Interviewer: An arginine stands out at this site, met by a serine, a threonine and an aspartate of the starting binder. It belongs to our target, a plasmid stabilization protein from Actinomycetes.

The target sequence is: MTYTVRVTSAARRQIRKLPRDGQERVLAVLSLLADEPRPPASKKLTGRSAWRVRTGNWRVIYEIHDDELLIMVIAAGNRRDVYRG

The starting minibinder, of 94 residues, is: MSLKKFVKKAFKKAMKKYGKLGEKAAVSFITDVVDFYLENELPVKASIRQVKEAINELMKKHPKEAKMLKKALKKIVKLIRILGGNDENYYYYQ

Predicted complex (target, then binder):
């Protein structure tokens, strides 16, 4: 069973604008998700098909669409900014 | 500057800063290349081809770094496909 990992235009812009430490950490998360959709550091968000992965002070928010075998990364940023966005 | 030329510049930068292409240098190199891809909104297929060409040339010139360069290539290609895939599905999300 193989999942496709994609990133929304909004998340791509967020990743581009991250400070260098955030870029390094978030890119590592993206490459991890391609191999393991539900890593130990992930947590399902209540009430939706959205998940969160923490890496340092940074968060990646993504959806898992099992019917389509798709992971869609929808946000990346600082923990406070990601939940408001 | 072309992505092919930038990859070679980023490799030189990593080698100058870290002295060898260890794990920290590889992360820095990968991040530089992927950031350049994103900042210039480059096309997926052409970017993968140019990165492959640049890294293959670097592996020939720098045999001591070839193993780590090959690992970096695989990760850069994976990340470009992840980050650039939505351009091909643009109409799906409008």
């Amino acid at each position: 069973m193989t999942y496709t990992v994609r990133v929304t235009s909004a998340a791509r812009r967020q990743i581009r604008k991250l400070p260098r430490d955030g870029q390094e950490r978030v890119l590592a998360v993206l490459s991890l998700l391609a191999d393991e959709p539900r890593p130990p550091a992930s947590k399902k968000l209540t009430g939706r098909s959205a998940w969160r992965v923490r890496t340092g002070n940074w968060r990646v928010i993504y959806e898992i669409h099992d019917d389509e075998l798709l992971i869609m990364v929808i946000a990346a940023g600082n923990r406070r900014d990601v939940y408001r966005g | 500057m072309s992505l092919k030329k930038f990859v070679k510049k980023a490799f030189k930068k990593a080698m100058k800063k870290y002295g060898k292409l260890g794990e920290k240098a590889a992360v820095s190199f990968i991040t530089d290349v992927v950031d350049f891809y994103l900042e210039n909104e480059l096309p997926v297929k052409a970017s993968i081809r140019q990165v492959k060409e640049a890294i293959n040339e670097l592996m020939k010139k720098h045999p001591k770094e070839a193993k780590m360069l090959k690992k970096a290539l695989k990760k850069i290609v994976k990340l470009i496909r992840i980050l650039g895939g939505n351009d091909e599905n643009y109409y799906y999300y409008q």

How do they fit together?

Designer: Every structure and binding effect here comes from computed models of the complex, not from measurement. That arginine is target Arg20. The binder's helix 2 lies against it and against target Glu24 and Leu27, while helix 4 covers a largely nonpolar patch around target Val5, Val7 and Leu30.

Interviewer: Binder Leu79, in helix 4, rests against target Leu27 and Ser31. Is L79K bad news for predicted binding?

Designer: Yes, very bad news. The mutant has no reliable placement on the target. Burying a charged lysine against a leucine probably costs too much, and the start remains the running best.

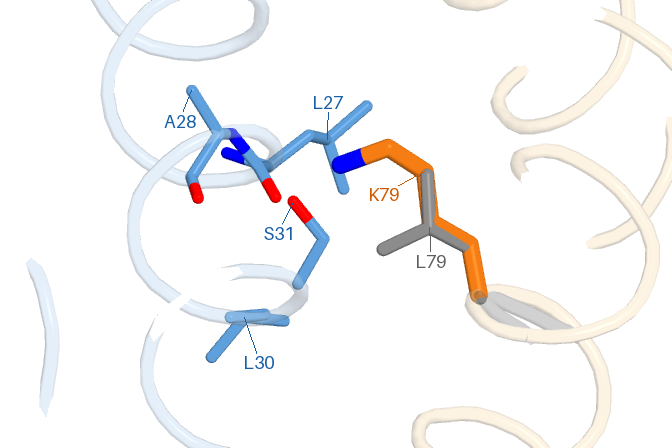
Binder mutation L79K, overlaid on the earlier pose near target Leu27, Leu30 and Ser31, with the old side chain gray, the new one orange and target residues blue. Only one of the repeated predictions is pictured each time, with dashes for its possible hydrogen bonds; some don't hold up in repeat predictions, and the text doesn't count them.

Interviewer: Binder Ala46, in helix 3, and Asn86, in a loop, make no lasting target contact. What do you expect A46E/N86G to do to binding strength?

Designer: Probably strengthen it, so this becomes the running best. Glu46 stays off the target, while Gly86 grazes target Arg6 and Val7. Glycine may let the loop settle closer, but the mutations arrive together and neither can take the credit alone.

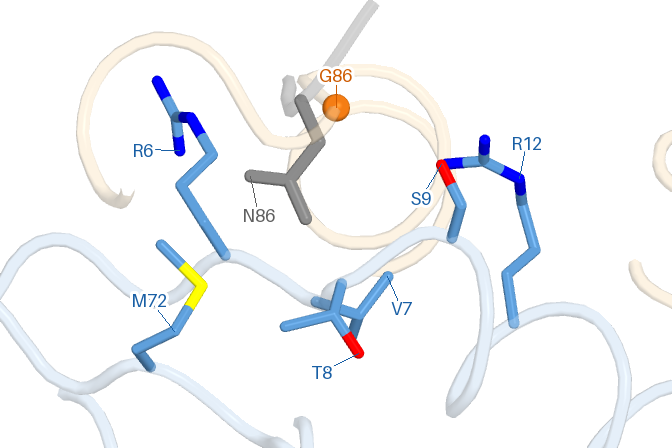
Binder mutation N86G, with target residues including Arg6, Val7 and Arg12.

Interviewer: Binder Ile82, in helix 4, sits against target Val5 and Leu30. What is the expected affinity change for I82V?

Designer: A large decrease, with no convincing bound arrangement. Valine is only one carbon smaller, which suggests that this patch needs isoleucine's full reach.

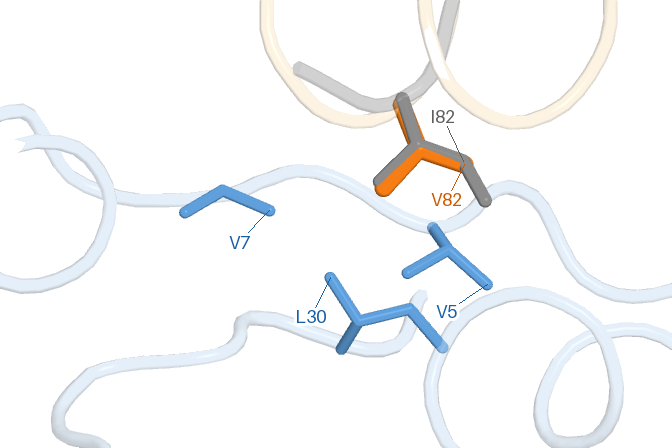
Binder mutation I82V beside target Val5, Val7 and Leu30.

Interviewer: Binder Gly86 brushes target Arg6 and Val7. Your verdict on G86E: tighter, looser or the same?

Designer: Looser, in the prediction. Glu86 holds no steady contact with the target. In this version of the binder, a side chain may hinder the loop's approach.

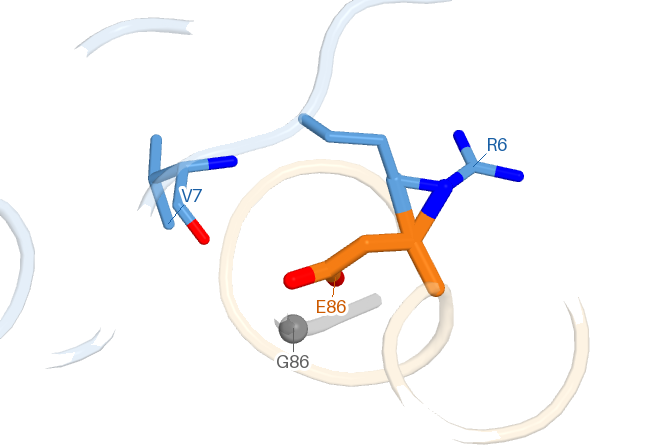
Binder mutation G86E near target Arg6 and Val7, with the old binder overlaid on the new pose.

Interviewer: Binder Leu38, in helix 2, leans on target Arg12 and Arg16. Does L38Y hurt modelled binding?

Designer: Yes, badly, and the models cannot place the mutant with confidence. Leucine can lie along the hydrocarbon stems of arginines, where a rigid tyrosine ring may not fit.

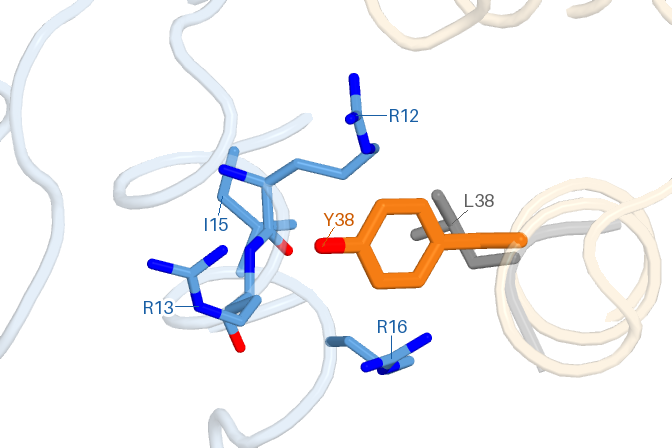
Binder mutation L38Y, overlaid on the earlier pose near target Arg12, Ile15 and Arg16.

Interviewer: Binder Lys75 is in helix 4, with no stable target contact. What should K75T do to binding, if anything?

Designer: It is predicted to strengthen it greatly, and Thr75 joins the running best. The threonine has no stable target contact either, so direct contacts do not explain the gain.

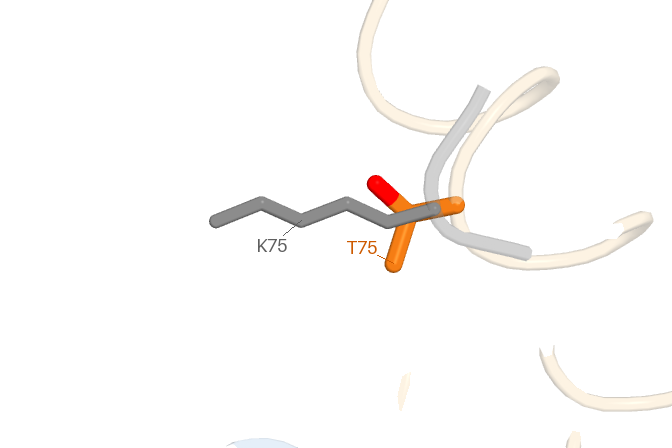
Binder mutation K75T, with no target residue close enough to draw.

Interviewer: Binder Leu79 still meets target Leu27 and Ser31. What affinity change is expected for L79P?

Designer: A steep decrease, and no dependable complex emerges. Proline probably gives up leucine's packing and distorts helix 4, since it lacks the backbone hydrogen that helical bonding needs.

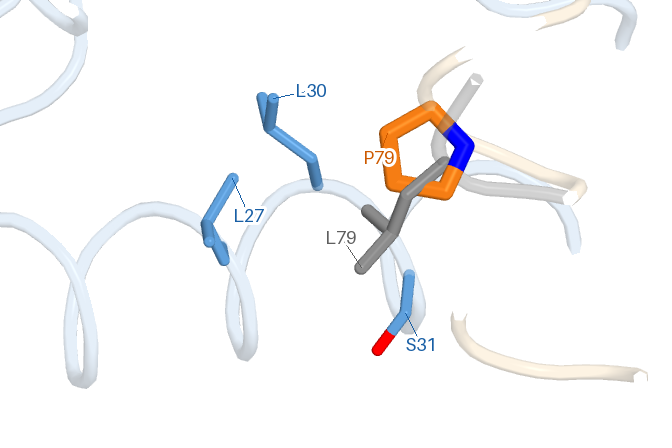
Binder mutation L79P, overlaid on the earlier pose near target Leu27, Leu30 and Ser31.

Interviewer: With Thr75 in place, binder Leu38 still lies along target Arg12 and Arg16. Is L38Y now tighter, looser or the same?

Designer: Much looser by prediction, again without a trustworthy placement. The same outcome in both backgrounds points to a local problem with the ring.

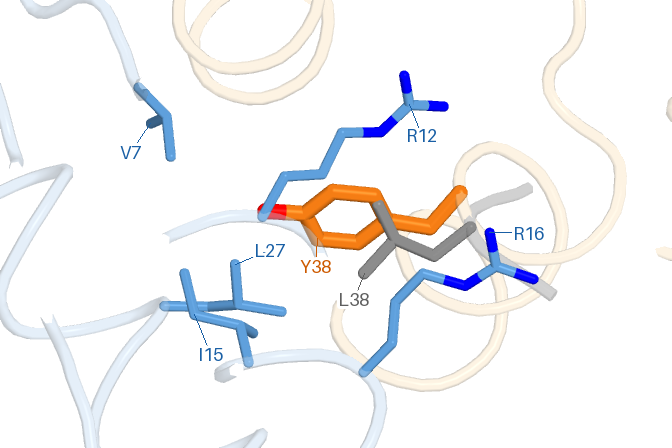
Binder mutation L38Y, with target residues including Arg12, Ile15 and Arg16.

Interviewer: Binder Leu83, in helix 4, makes a backbone hydrogen bond to target Arg12. Is L83I bad news?

Designer: Yes, predicted binding falls sharply. Yet Ile83 keeps that bond and presses against target Arg12 and Leu30, and binder Tyr90 gains contact with target Leu70. The contacts do not account for the loss, though branching next to the backbone may suit this helix poorly.

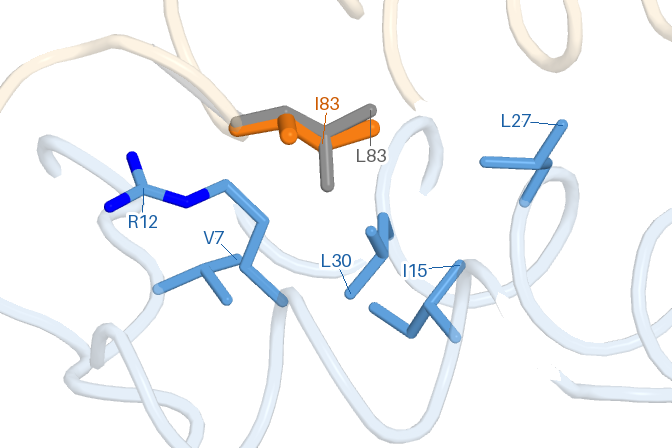
Binder mutation L83I, with target residues including Val7, Arg12 and Leu30.

Interviewer: What would you expect from L38Q, at the binder leucine resting on target Arg12 and Arg16?

Designer: Probably much weaker binding, as the mutant finds no convincing position. Glutamine is near leucine's size but polar. Taken with tyrosine, it suggests that both shape and nonpolar character matter here.

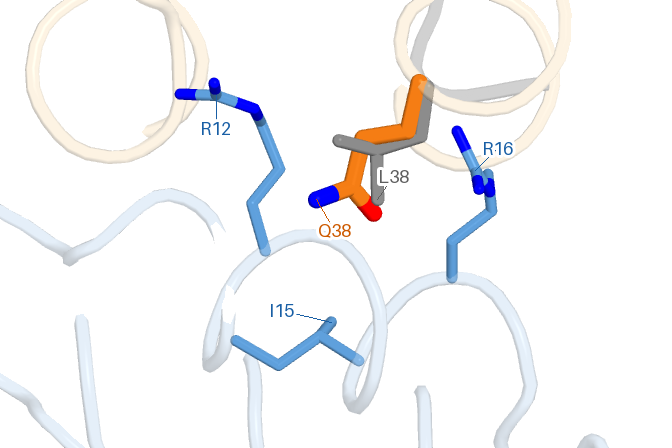
Binder mutation L38Q, overlaid on the earlier pose near target Arg12, Ile15 and Arg16.

Interviewer: The binder's Asp35, in helix 2, hydrogen-bonds to target Gln23. What is the expected affinity change for D35M?

Designer: An increase, and the mutation enters the running best. Met35 lies against target Arg16 and Gln23. Binder Thr31 also gains contact with target Leu27, and binder Leu79 with target Leu30. A flexible nonpolar chain seems to seat the helices better than aspartate's hydrogen bond does.

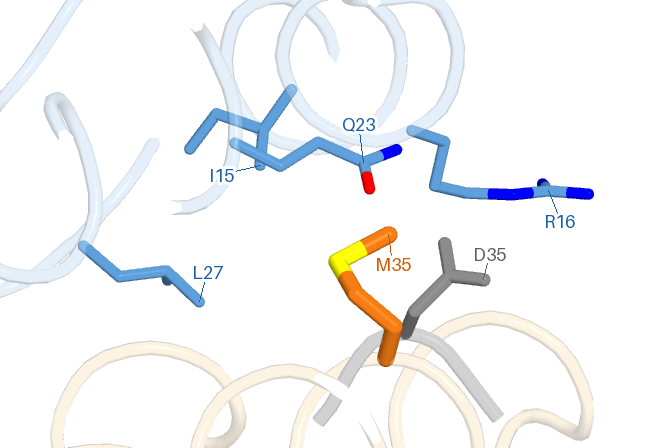
Binder mutation D35M among target Ile15, Arg16, Gln23 and Leu27.

Interviewer: Binder Pro43 lies in a loop, with no persistent target contact. Your verdict on P43V?

Designer: About the same predicted binding, so the running best keeps proline. Val43 does not engage the target either, which likely explains the indifference.

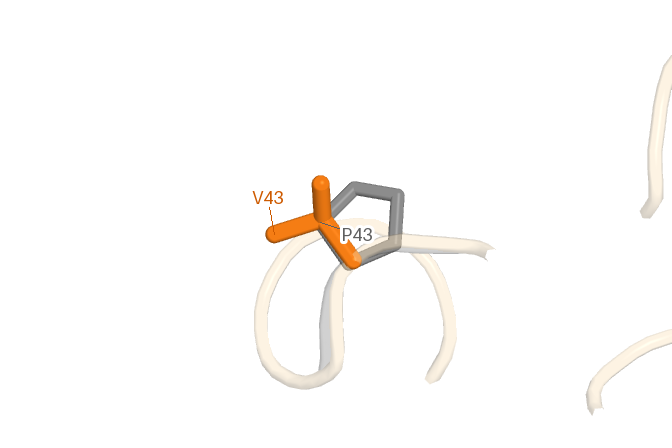
Binder mutation P43V, with no target residue near enough to show.

Interviewer: Binder Leu79 now touches target Leu27, Leu30 and Ser31. Does L79W harm predicted binding?

Designer: Yes, severely. Trp79 keeps target Leu27 and Ser31 but loses Leu30. Binder Thr31 loses target Leu27 and binder Lys78 lets go of target Ser31, although binder Glu39 picks up target Arg16. The bulky ring probably wedges its neighbours away.

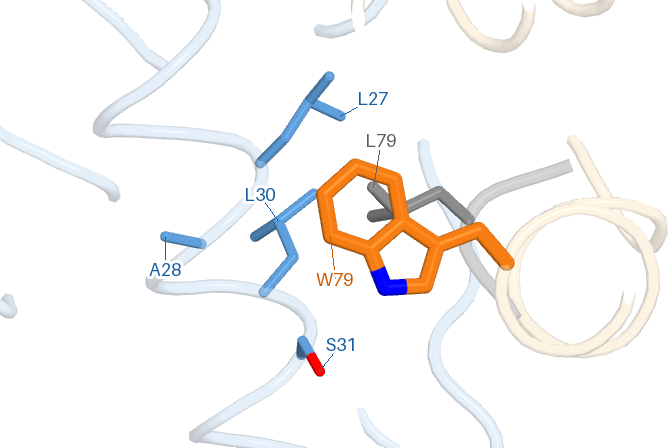
Binder mutation L79W beside target Leu27, Leu30 and Ser31.

Interviewer: Binder Gly86 now skims target Arg6, Val7, Arg12 and Met72. What do you expect G86E to do in this background?

Designer: Probably nothing to binding strength, and glycine stays. Glu86 has no steady partner, binder Asp87 loses target Thr8 and Ser9, and binder Tyr90 loses target Met72. The earlier penalty does not recur, perhaps because the improved binder depends less on this loop.

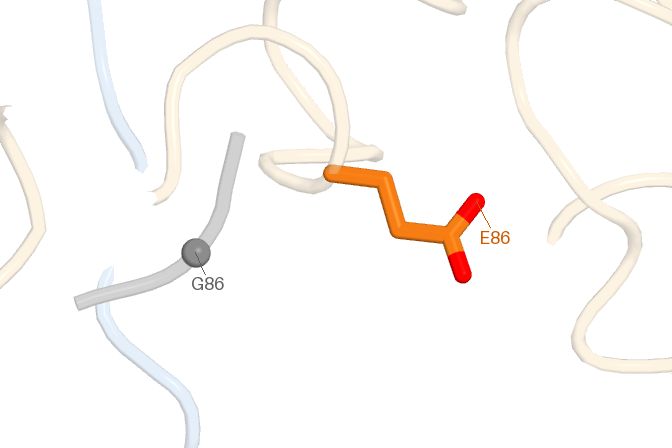
Binder mutation G86E, with the old binder overlaid on the new pose and no target residue close enough to draw.

Interviewer: Binder Ala66, in helix 4, has no regular contact with the target. What affinity change is predicted for A66K?

Designer: None to speak of, and it is not carried forward. Lys66 also lacks a target partner, so its charge presumably stays in water.

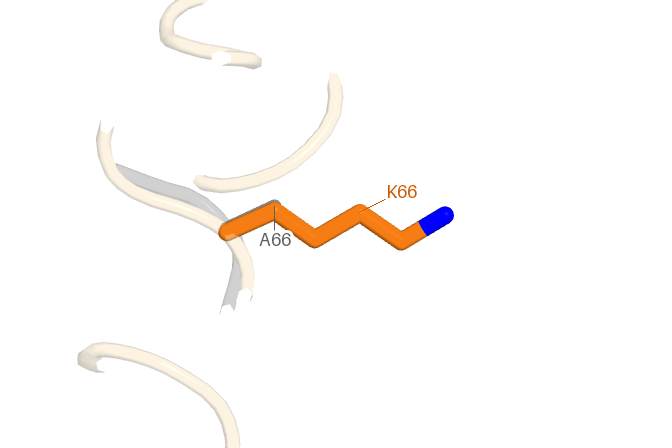
Binder mutation A66K, with no target residue within drawing range.

Interviewer: Binder Ser28, in helix 2, hydrogen-bonds to target Arg20 through both backbone and side chain, and Gly86 has those same light contacts. Is S28E/G86E tighter, looser or the same?

Designer: About the same in the models, leaving the running best unchanged. Glu28 keeps only the backbone bond and sits near the like charge of target Glu24. Glu86 disengages, with the same neighbouring losses as G86E alone. The serine hydroxyl therefore looks dispensable.

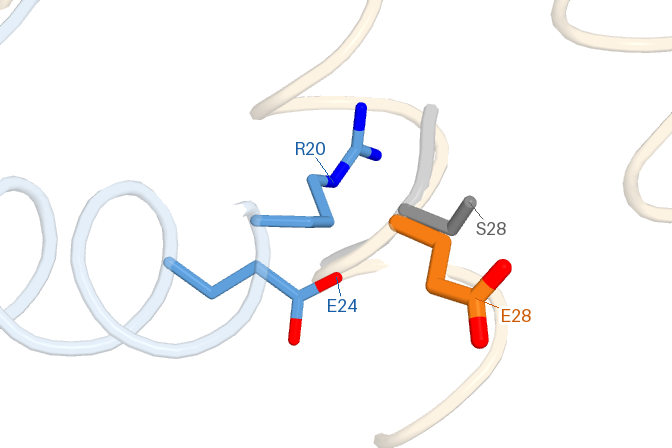
Binder mutation S28E beside target Arg20 and Glu24.

Interviewer: Binder Lys78, in helix 4, rests on target Ser31, hydrogen-bonds to its backbone and forms a salt bridge with the target's Asp35. Binder Tyr90, in helix 5, hydrogen-bonds to target Glu63 and His65 and touches Met72. Is K78L/Y90K bad news?

Designer: Neither good nor bad for predicted binding, and it is not kept. Leu78 retains only the packing against Ser31, Lys90 has no lasting contact, and binder Asp87 loses target Thr8 and Ser9. These polar bonds may add little because water competes for them, though the two mutations could also offset each other.

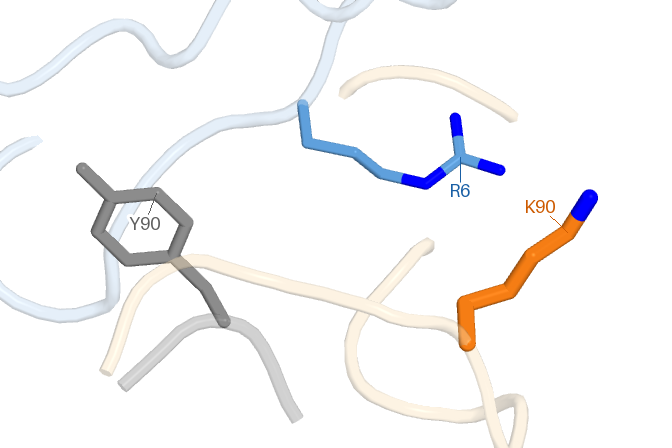
Binder mutation Y90K near target Arg6, with the old binder overlaid on the new pose.

Interviewer: Binder Val27, in helix 2, sits against target Glu24, while Gly86 grazes target Arg6, Val7, Arg12 and Met72. What should V27K/G86N do to binding?

Designer: Probably nothing, according to the models, so neither mutation is kept. Lys27 still lies against Glu24, without a salt bridge. Asn86 loses glycine's light contacts, and binder Asp87 again loses target Thr8 and Ser9. An opposite charge nearby seems no guarantee of a gain.

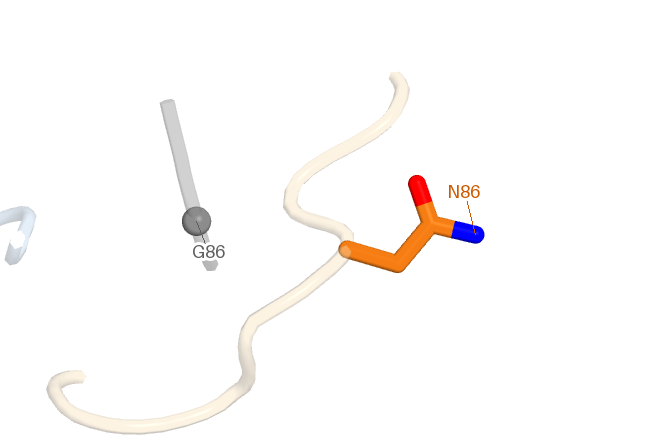
Binder mutation G86N, with the old binder overlaid on the new pose and no target residue near enough to show.

Interviewer: Which design comes out best overall?

Designer: The one carrying A46E/N86G, K75T and D35M. Its predicted binding is far better than the start's, and its interface is modelled with confidence.

Its sequence is: MSLKKFVKKAFKKAMKKYGKLGEKAAVSFITDVVMFYLENELPVKESIRQVKEAINELMKKHPKEAKMLKKALKTIVKLIRILGGGDENYYYYQ

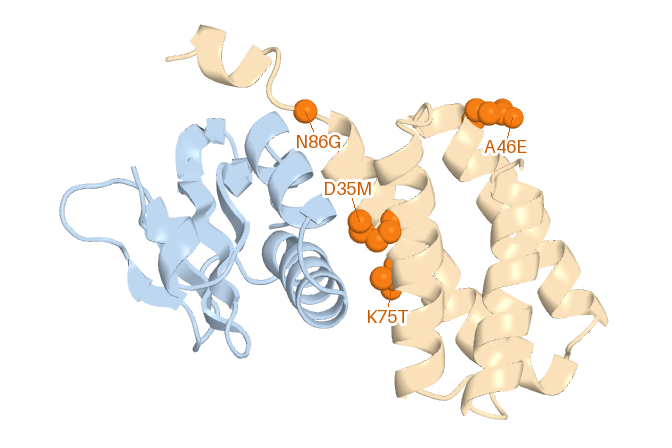
The whole final complex, with the target pale blue, the binder pale orange and side chains that differ from the start as orange spheres.

Interviewer: What does this target want from a binder?

Designer: The predictions favor closely fitted nonpolar side chains on two helices. On binder helix 4, that means Leu79 against target Leu27, Leu30 and Ser31, Ile82 against target Val5 and Leu30, and Leu83 against target Val7, with its backbone bonded to Arg12. On helix 2, it means Leu38 along target Arg12, Ile15 and Arg16, and methionine rather than aspartate at position 35. Binder Asp32 forms a salt bridge with target Arg20, though no mutant tests its worth.

They also favor threonine over lysine at binder position 75, for reasons the contacts leave open, and glycine at 86 does at least as well as the alternatives tried. Binder positions 27, 28, 43, 66, 78 and 90 appear more forgiving. What they disfavor is disturbing the nonpolar core: lysine, proline or tryptophan at 79, a ring or a polar chain at 38, and even the modest steps to valine at 82 or isoleucine at 83.